Q: The target is a DapH/DapD/GlmU-related protein: MLRKNPTGHMPVVSENAFVDPTAIICGKVVIEDNVFIGFNSVVFDTVIGKGCVIRHNCVIDGLDLPNDFHVPPMTNIGADFDLNSISKVPPKYSAFSESVVSANHTLVQGYRRIANEL

The starting minibinder is: SMERIEHVDGENFWLDLYRIVEGGEVKYLMILRLKEDPEGEPWHKSLIPDMSEAEVLKQFEKLANFGTSRFN

Co-folded model of the target and the binder:
Amino acid sequence: MLRKNPTGHMPVVSENAFVDPTAIICGKVVIEDNVFIGFNSVVFDTVIGKGCVIRHNCVIDGLDLPNDFHVPPMTNIGADFDLNSISKVPPKYSAFSESVVSANHTLVQGYRRIANEL
Amino acid sequence: SMERIEHVDGENFWLDLYRIVEGGEVKYLMILRLKEDPEGEPWHKSLIPDMSEAEVLKQFEKLANFGTSRFN
Repeated sequence: MLRKNPTGHMPVVSENAFVDPTAIICGKVVIEDNVFIGFNSVVFDTVIGKGCVIRHNCVIDGLDLPNDFHVPPMTNIGADFDLNSISKVPPKYSAFSESVVSANHTLVQGYRRIANEL
Repeated sequence: SMERIEHVDGENFWLDLYRIVEGGEVKYLMILRLKEDPEGEPWHKSLIPDMSEAEVLKQFEKLANFGTSRFN
């Protein structure tokens, strides 16, 4: 749903973007070509660069996203969010030690799946 | 009751639209599944509570176009 902010700005959404019907796009927002906005996500006062994929249940507020950025489910990005924060965390261990990282990755995925099955 | 009213068999994905009628209310469910992970969770699963069928079909076509562009 597209909404004006208090200053009267309306979102501009490319015809070549998919914005799920349940998503809320509010204020001075630009959604560029080939963007995907998942269900229940909320986007405020932000430019979403071409090719970005915003998964479900995200909040994007006041921080422009570079082209082709991928936002995992349930991620909140505010104006002071460090977009490089993933680069400050070791790669998902599969990148440089598959035997060791794979074991740890499996445990984390198992835990997350159990938590989400409620 | 739940009836599939649209189906897209893409090169690398399936996309389905269901019409759900419960208690006098009509809702819609769009589900996108990747063929590479057929037993996994859907890539996208949206339950749409208050939208006309005509408008839902427009959004379904846009999602089909996205799926073709992104996954094929």

A: Every structure and outcome here is a prediction from a modeled interface, not a measurement.

Q: The first candidate mutates the binder with H44N+L47Y+I48L+K62M. What do the original residues touch?

A: H44 hydrogen-bonds to target D20 and lies against F36, G38 and F39. L47 grazes target T22, I48 meets P21, and K62 bonds to A17's backbone. The candidate scores below the start, which remains the parent. In a shifted pose, N44 keeps the D20 bond but covers less surface, and M62 trades its hydrogen bond for target F18. Either loss may matter.

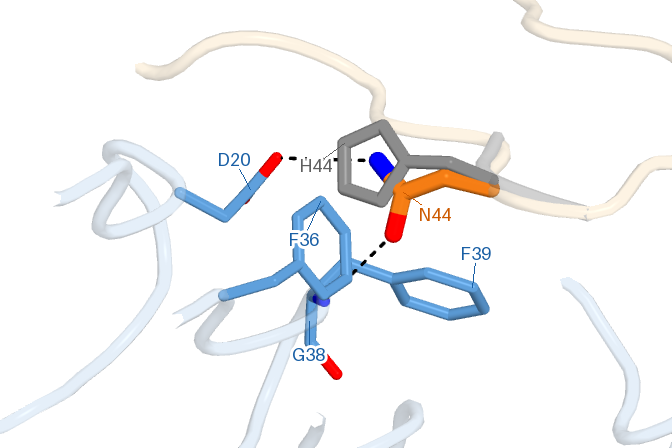
H44N, old side chain gray and new orange, with target D20, F36, G38 and F39 in blue. Each close-up shows one of several predicted models, with close polar atoms joined by dashes; the text follows the consensus of the predictions, so the two can differ.

Q: What about M30R+L63Q, at contacts with target P21 and F18?

A: The calculation strongly disfavors it and finds no reliable pose. Polar replacements probably suit these nonpolar rings poorly.

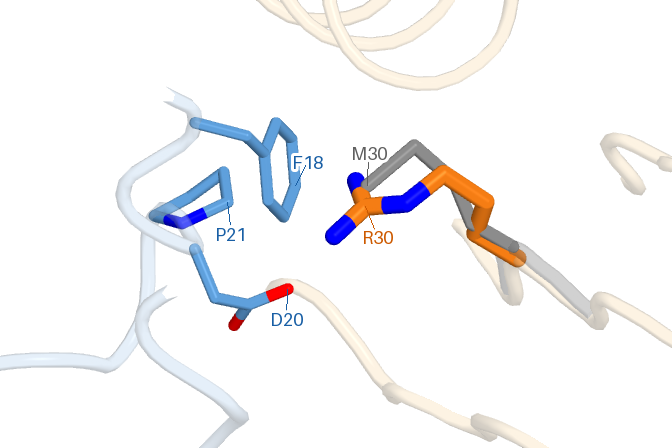
M30R with target F18, D20 and P21.

Q: E36W+D37N+N72V changes loop residues without steady target contacts. How does it fare?

A: It scores above the parent and replaces it. W36 rests against target Y93, S94, A95 and E98, while V72 meets K92 and S94 and pairs backbones with Y93. N37 stays uninvolved. Covering this additional patch likely helps, though no mutation is isolated.

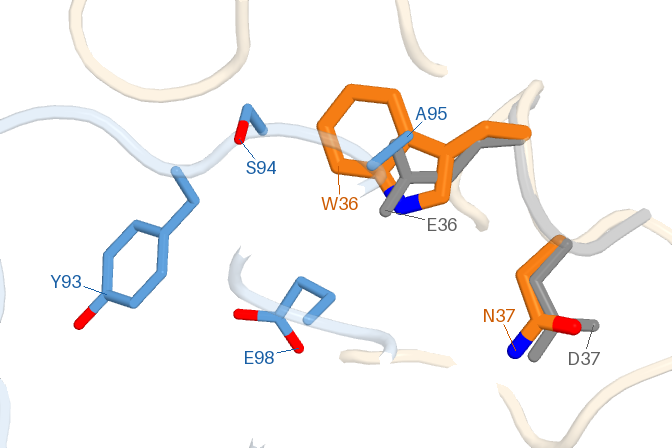
E36W+D37N with target Y93, S94, A95 and E98.

Q: And M30Y+W43I+K45M?

A: M30 touches target P21, and K45 grazes F39. W43 spans target F36, V53 and R55, its backbone bonding to R55. This scores far below the parent, with no dependable placement. Isoleucine may be too small to replace tryptophan's broad ring.

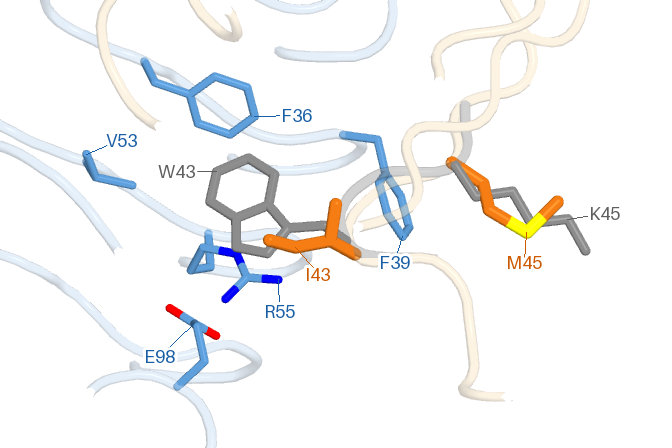
W43I+K45M with target F36, F39, V53 and R55.

Q: What happens with M51G+K62P+F71T+V72I?

A: The originals contact target P21, A17, Y93 and the K92–S94 stretch, respectively. The candidate is heavily disfavored, and its pose is uncertain. Proline may disrupt the binder's helix, while glycine removes a side chain from the interface.

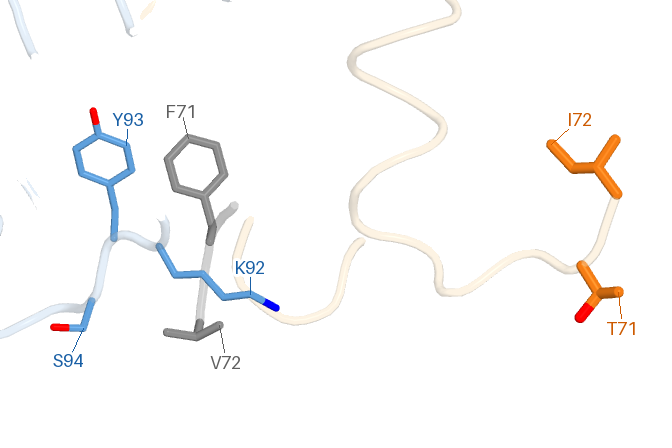
V72I+F71T with target K92, Y93 and S94.

Q: How about H44L+S69D+R70F?

A: H44 hydrogen-bonds to target D20, S69 to K92, and R70 to the backbones of P91 and Y93. It scores far below the parent. F70 packs broadly but loses the P91 bond, and L44 retains only target F36. Added hydrophobic contact apparently cannot replace those polar interactions.

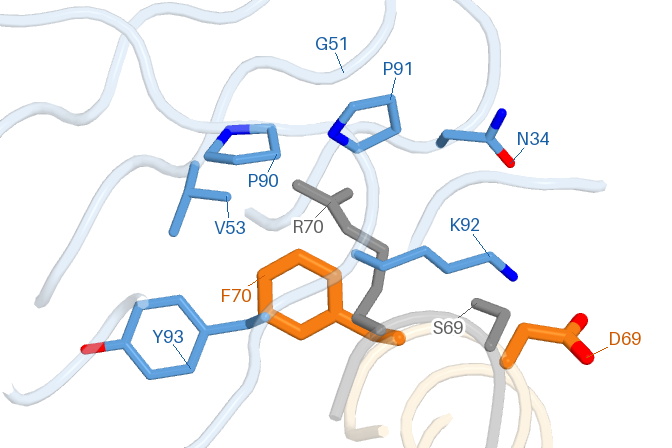
R70F+S69D with target V53, P91, K92 and Y93.

Q: In L34M+Q59F+K62Y, L34 has no steady partner, Q59 touches target P21, and K62 bonds to target A17. What follows?

A: The calculation strongly disfavors it, leaving the binding mode unresolved. Two new aromatic rings may crowd this face of the helix.

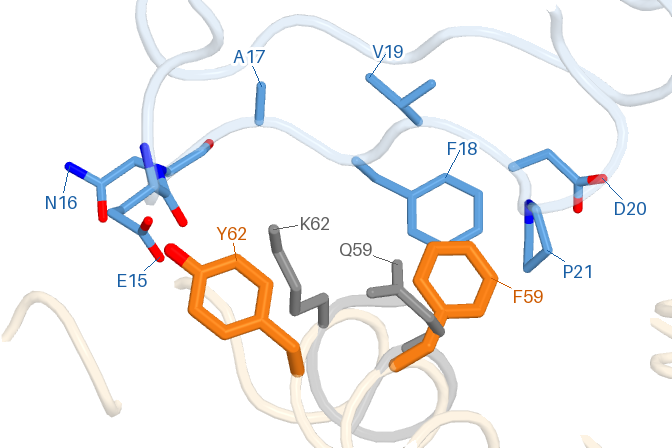
Q59F+K62Y with target A17, F18 and P21.

Q: What of G67A+F71I, where G67 lacks steady contact and F71 leans on target Y93?

A: It is favored and becomes the parent. I71 still meets Y93, and binder M30 gains target F18. A67 has no steady partner, but alanine may stabilize the helix better than glycine.

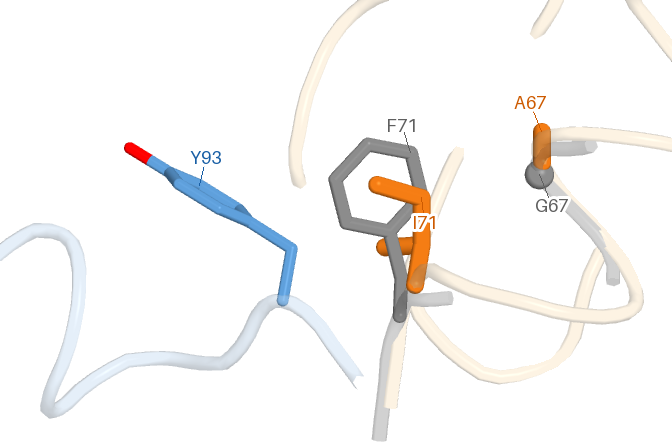
F71I+G67A with target Y93.

Q: And L47N+I71F, at residues grazing target T22 and touching Y93?

A: This pair scores below the parent. Both contacts persist, but binder R70 loses target P91, and V72 loses its backbone bond to Y93. The larger ring may nudge the binder's tail.

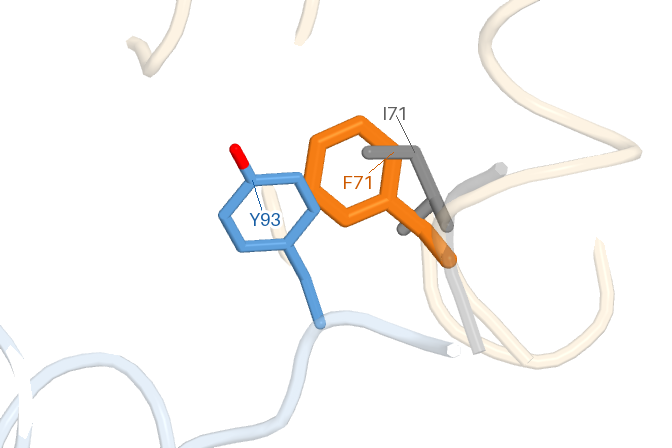
I71F with target Y93.

Q: H44V+I48F alters the partners of target D20 and P21. What is predicted?

A: It scores far below the parent, without a credible pose. Valine's side chain cannot hydrogen-bond to D20, and phenylalanine may be too bulky beside P21.

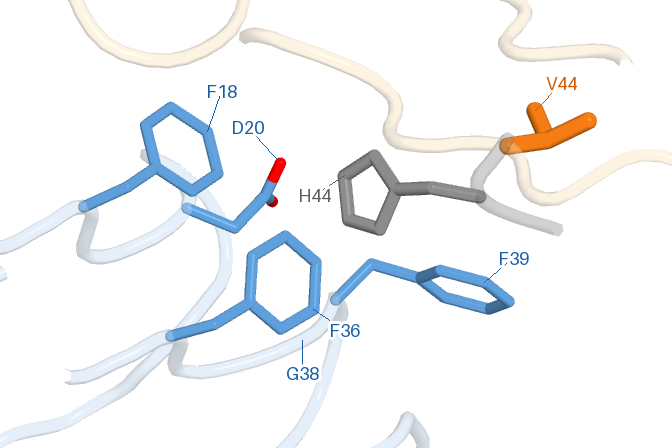
H44V with target D20, F36, G38 and F39.

Q: How does L63F+F66V+R70K compare?

A: L63 touches target F18, F66 touches F36, and R70 bonds to the backbones of N34, G51, P91 and Y93. The candidate is strongly disfavored. F63 reaches F36, V66 moves to target A17 and F18, K70 loses P91, and binder M30 disengages. Redistributing bulk probably spoils the helix's fit.

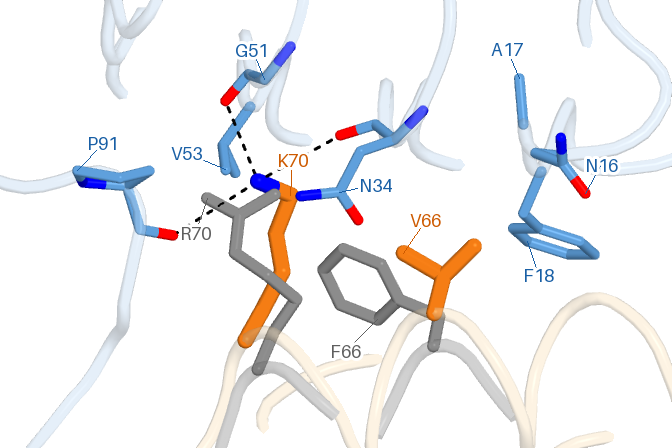
R70K+F66V with target A17, F18, N34, G51 and P91.

Q: What about E39M+I48Y, where E39 has no steady contact and I48 sits on target P21?

A: It scores far below the parent. Y48 gains a hydrogen bond to target D20 and contact with T22, but binder M30 loses F18 and P21. M39 stays uninvolved. The large ring may displace more useful packing than it adds.

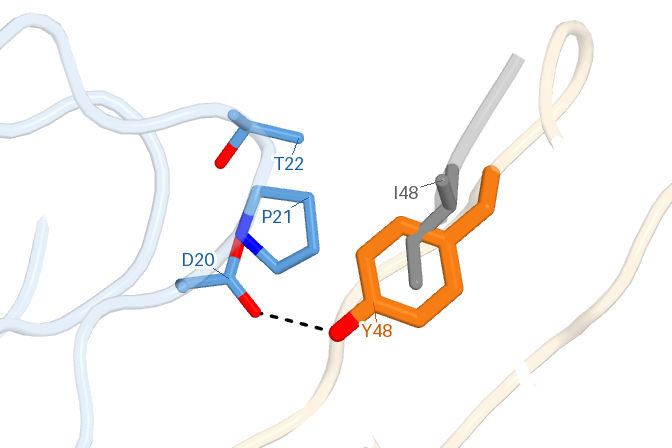
I48Y with target D20, P21 and T22.

Q: And L34N+H44L+K62W?

A: L34 skims target Y93 and E98, while H44 and K62 bond to D20 and A17. The calculation heavily disfavors this candidate and cannot place it reliably. Losing both polar side chains is a plausible cause, and N34 might also weaken the binder's strand.

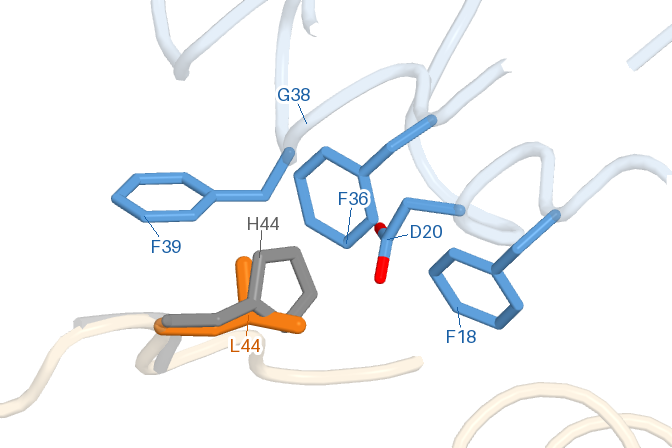
H44L with target D20, F36, G38 and F39.

Q: What does W36M+K62I+I71P do?

A: W36 covers target Y93 through A95, K62 bonds to A17, and I71 meets Y93. It scores far below the parent. The pose moves, M36 has no steady contact, I62 meets target F18, and P71 only brushes the surface. Poorer packing around Y93 and a distorted helix could both contribute.

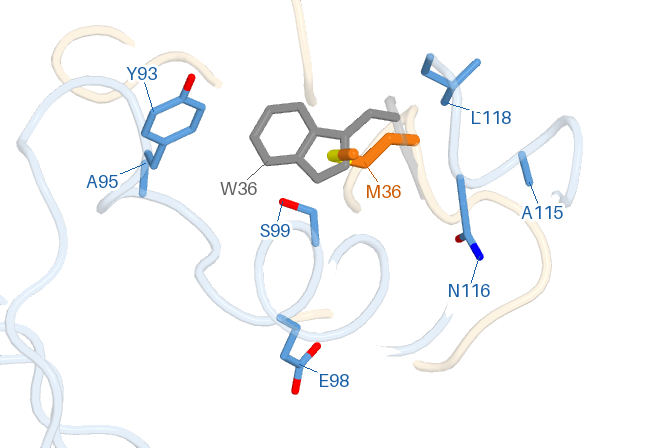
W36M with target Y93, A95 and E98.

Q: In M30L+L47I, M30 spans target F18 and P21, and L47 grazes T22. What is the result?

A: The calculation disfavors it. I47 still grazes T22, but L30 keeps only F18. Branched leucine may lack methionine's flexible reach.

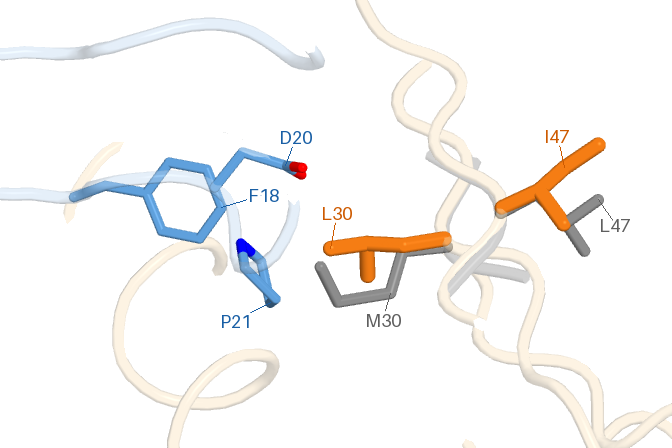
M30L+L47I with target F18, D20 and P21.

Q: How about L47I+K62R+V72P?

A: L47 brushes target T22, K62 bonds to A17, and V72 pairs backbones with Y93. This scores below the parent. R62 adds a bond to target S14, but the pose shifts, P72 disengages, and binder W36 loses Y93 and S94. Proline lacks a backbone NH and restricts the chain's shape, which may loosen the tail.

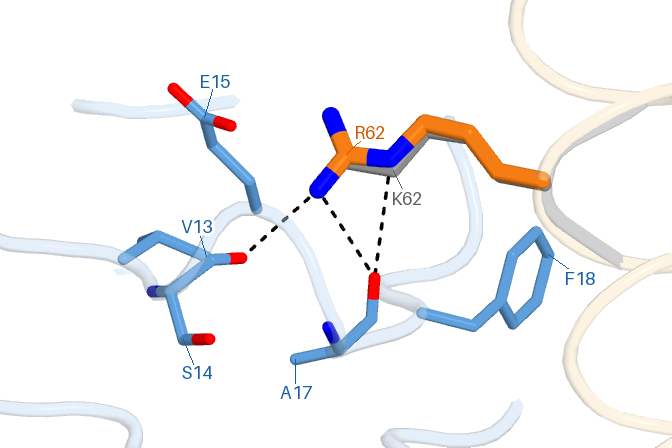
K62R with target S14, A17 and F18.

Q: And L47N+S69D+I71F+V72N?

A: L47 grazes target T22, S69's backbone bonds to K92, I71 touches Y93, and V72 lies along K92–S94. The candidate scores above the parent and is carried forward. D69 and N72 both make backbone bonds to K92, F71 keeps Y93, and binder F66 gains target V53.

L47N+I71F alone is disfavored on the same parent, so S69D+V72N makes the difference in this setting. Aspartate's charge might complement K92, though the contacts do not establish that.

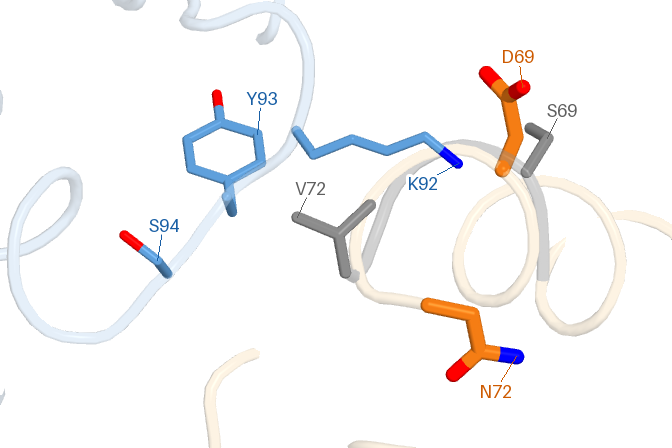
V72N+S69D with target K92, Y93 and S94.

Q: What about P49R+Q59R+F66N+R70Y?

A: P49 skims target T22, Q59 meets P21, F66 covers F36 and V53, and R70 bonds to the N34, G51 and Y93 backbones. It is strongly disfavored, with no trustworthy pose. Removing both an aromatic contact and arginine's hydrogen-bond donors probably undermines the helix's attachment.

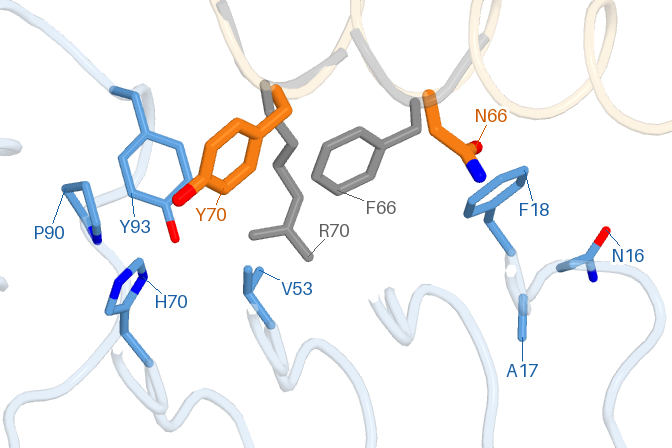
R70Y+F66N with target F18, V53 and Y93.

Q: Which design is best overall?

A: The one carrying E36W+D37N+L47N+G67A+S69D, with F71 and N72 back at their starting identities. It scores far above the start, and its interface is confidently predicted.

Its sequence is: SMERIEHVDGENFWLDLYRIVEGGEVKYLMILRLKWNPEGEPWHKSNIPDMSEAEVLKQFEKLANFATDRFN

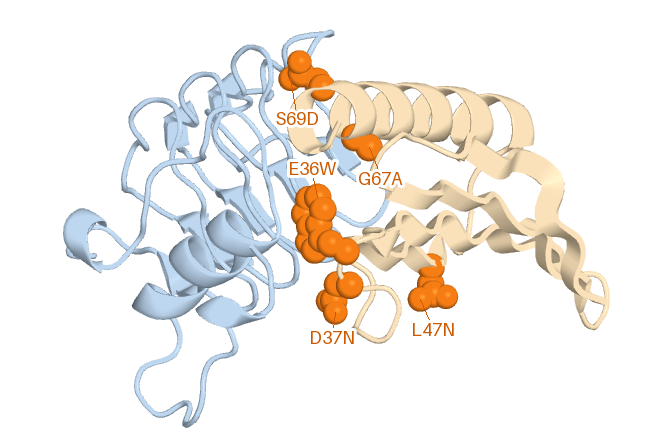
The final complex, target pale blue and binder pale orange, with side chains that differ from the start as orange spheres.

Q: What does this target want from a binder?

A: The predictions favor hydrogen bonds to target D20 from binder H44 and S46, with I48, M51 and Q59 around target P21. They favor hydrophobic cover from binder L63 on target F18, and from the aromatic W43 and F66 on target F36 and V53. Long donors, K62 and R70, reach the target backbone at A17, N34 and G51. Binder W36 and F71 extend the interface to target Y93, while the backbones of D69 and N72 engage target K92.

The calculation disfavors candidates that replace H44, M30 or K62, shrink W36, W43 or F66, put aromatic rings at position 48, or introduce proline into the helix or tail. Because these mutations come in groups, each single-position preference remains an inference.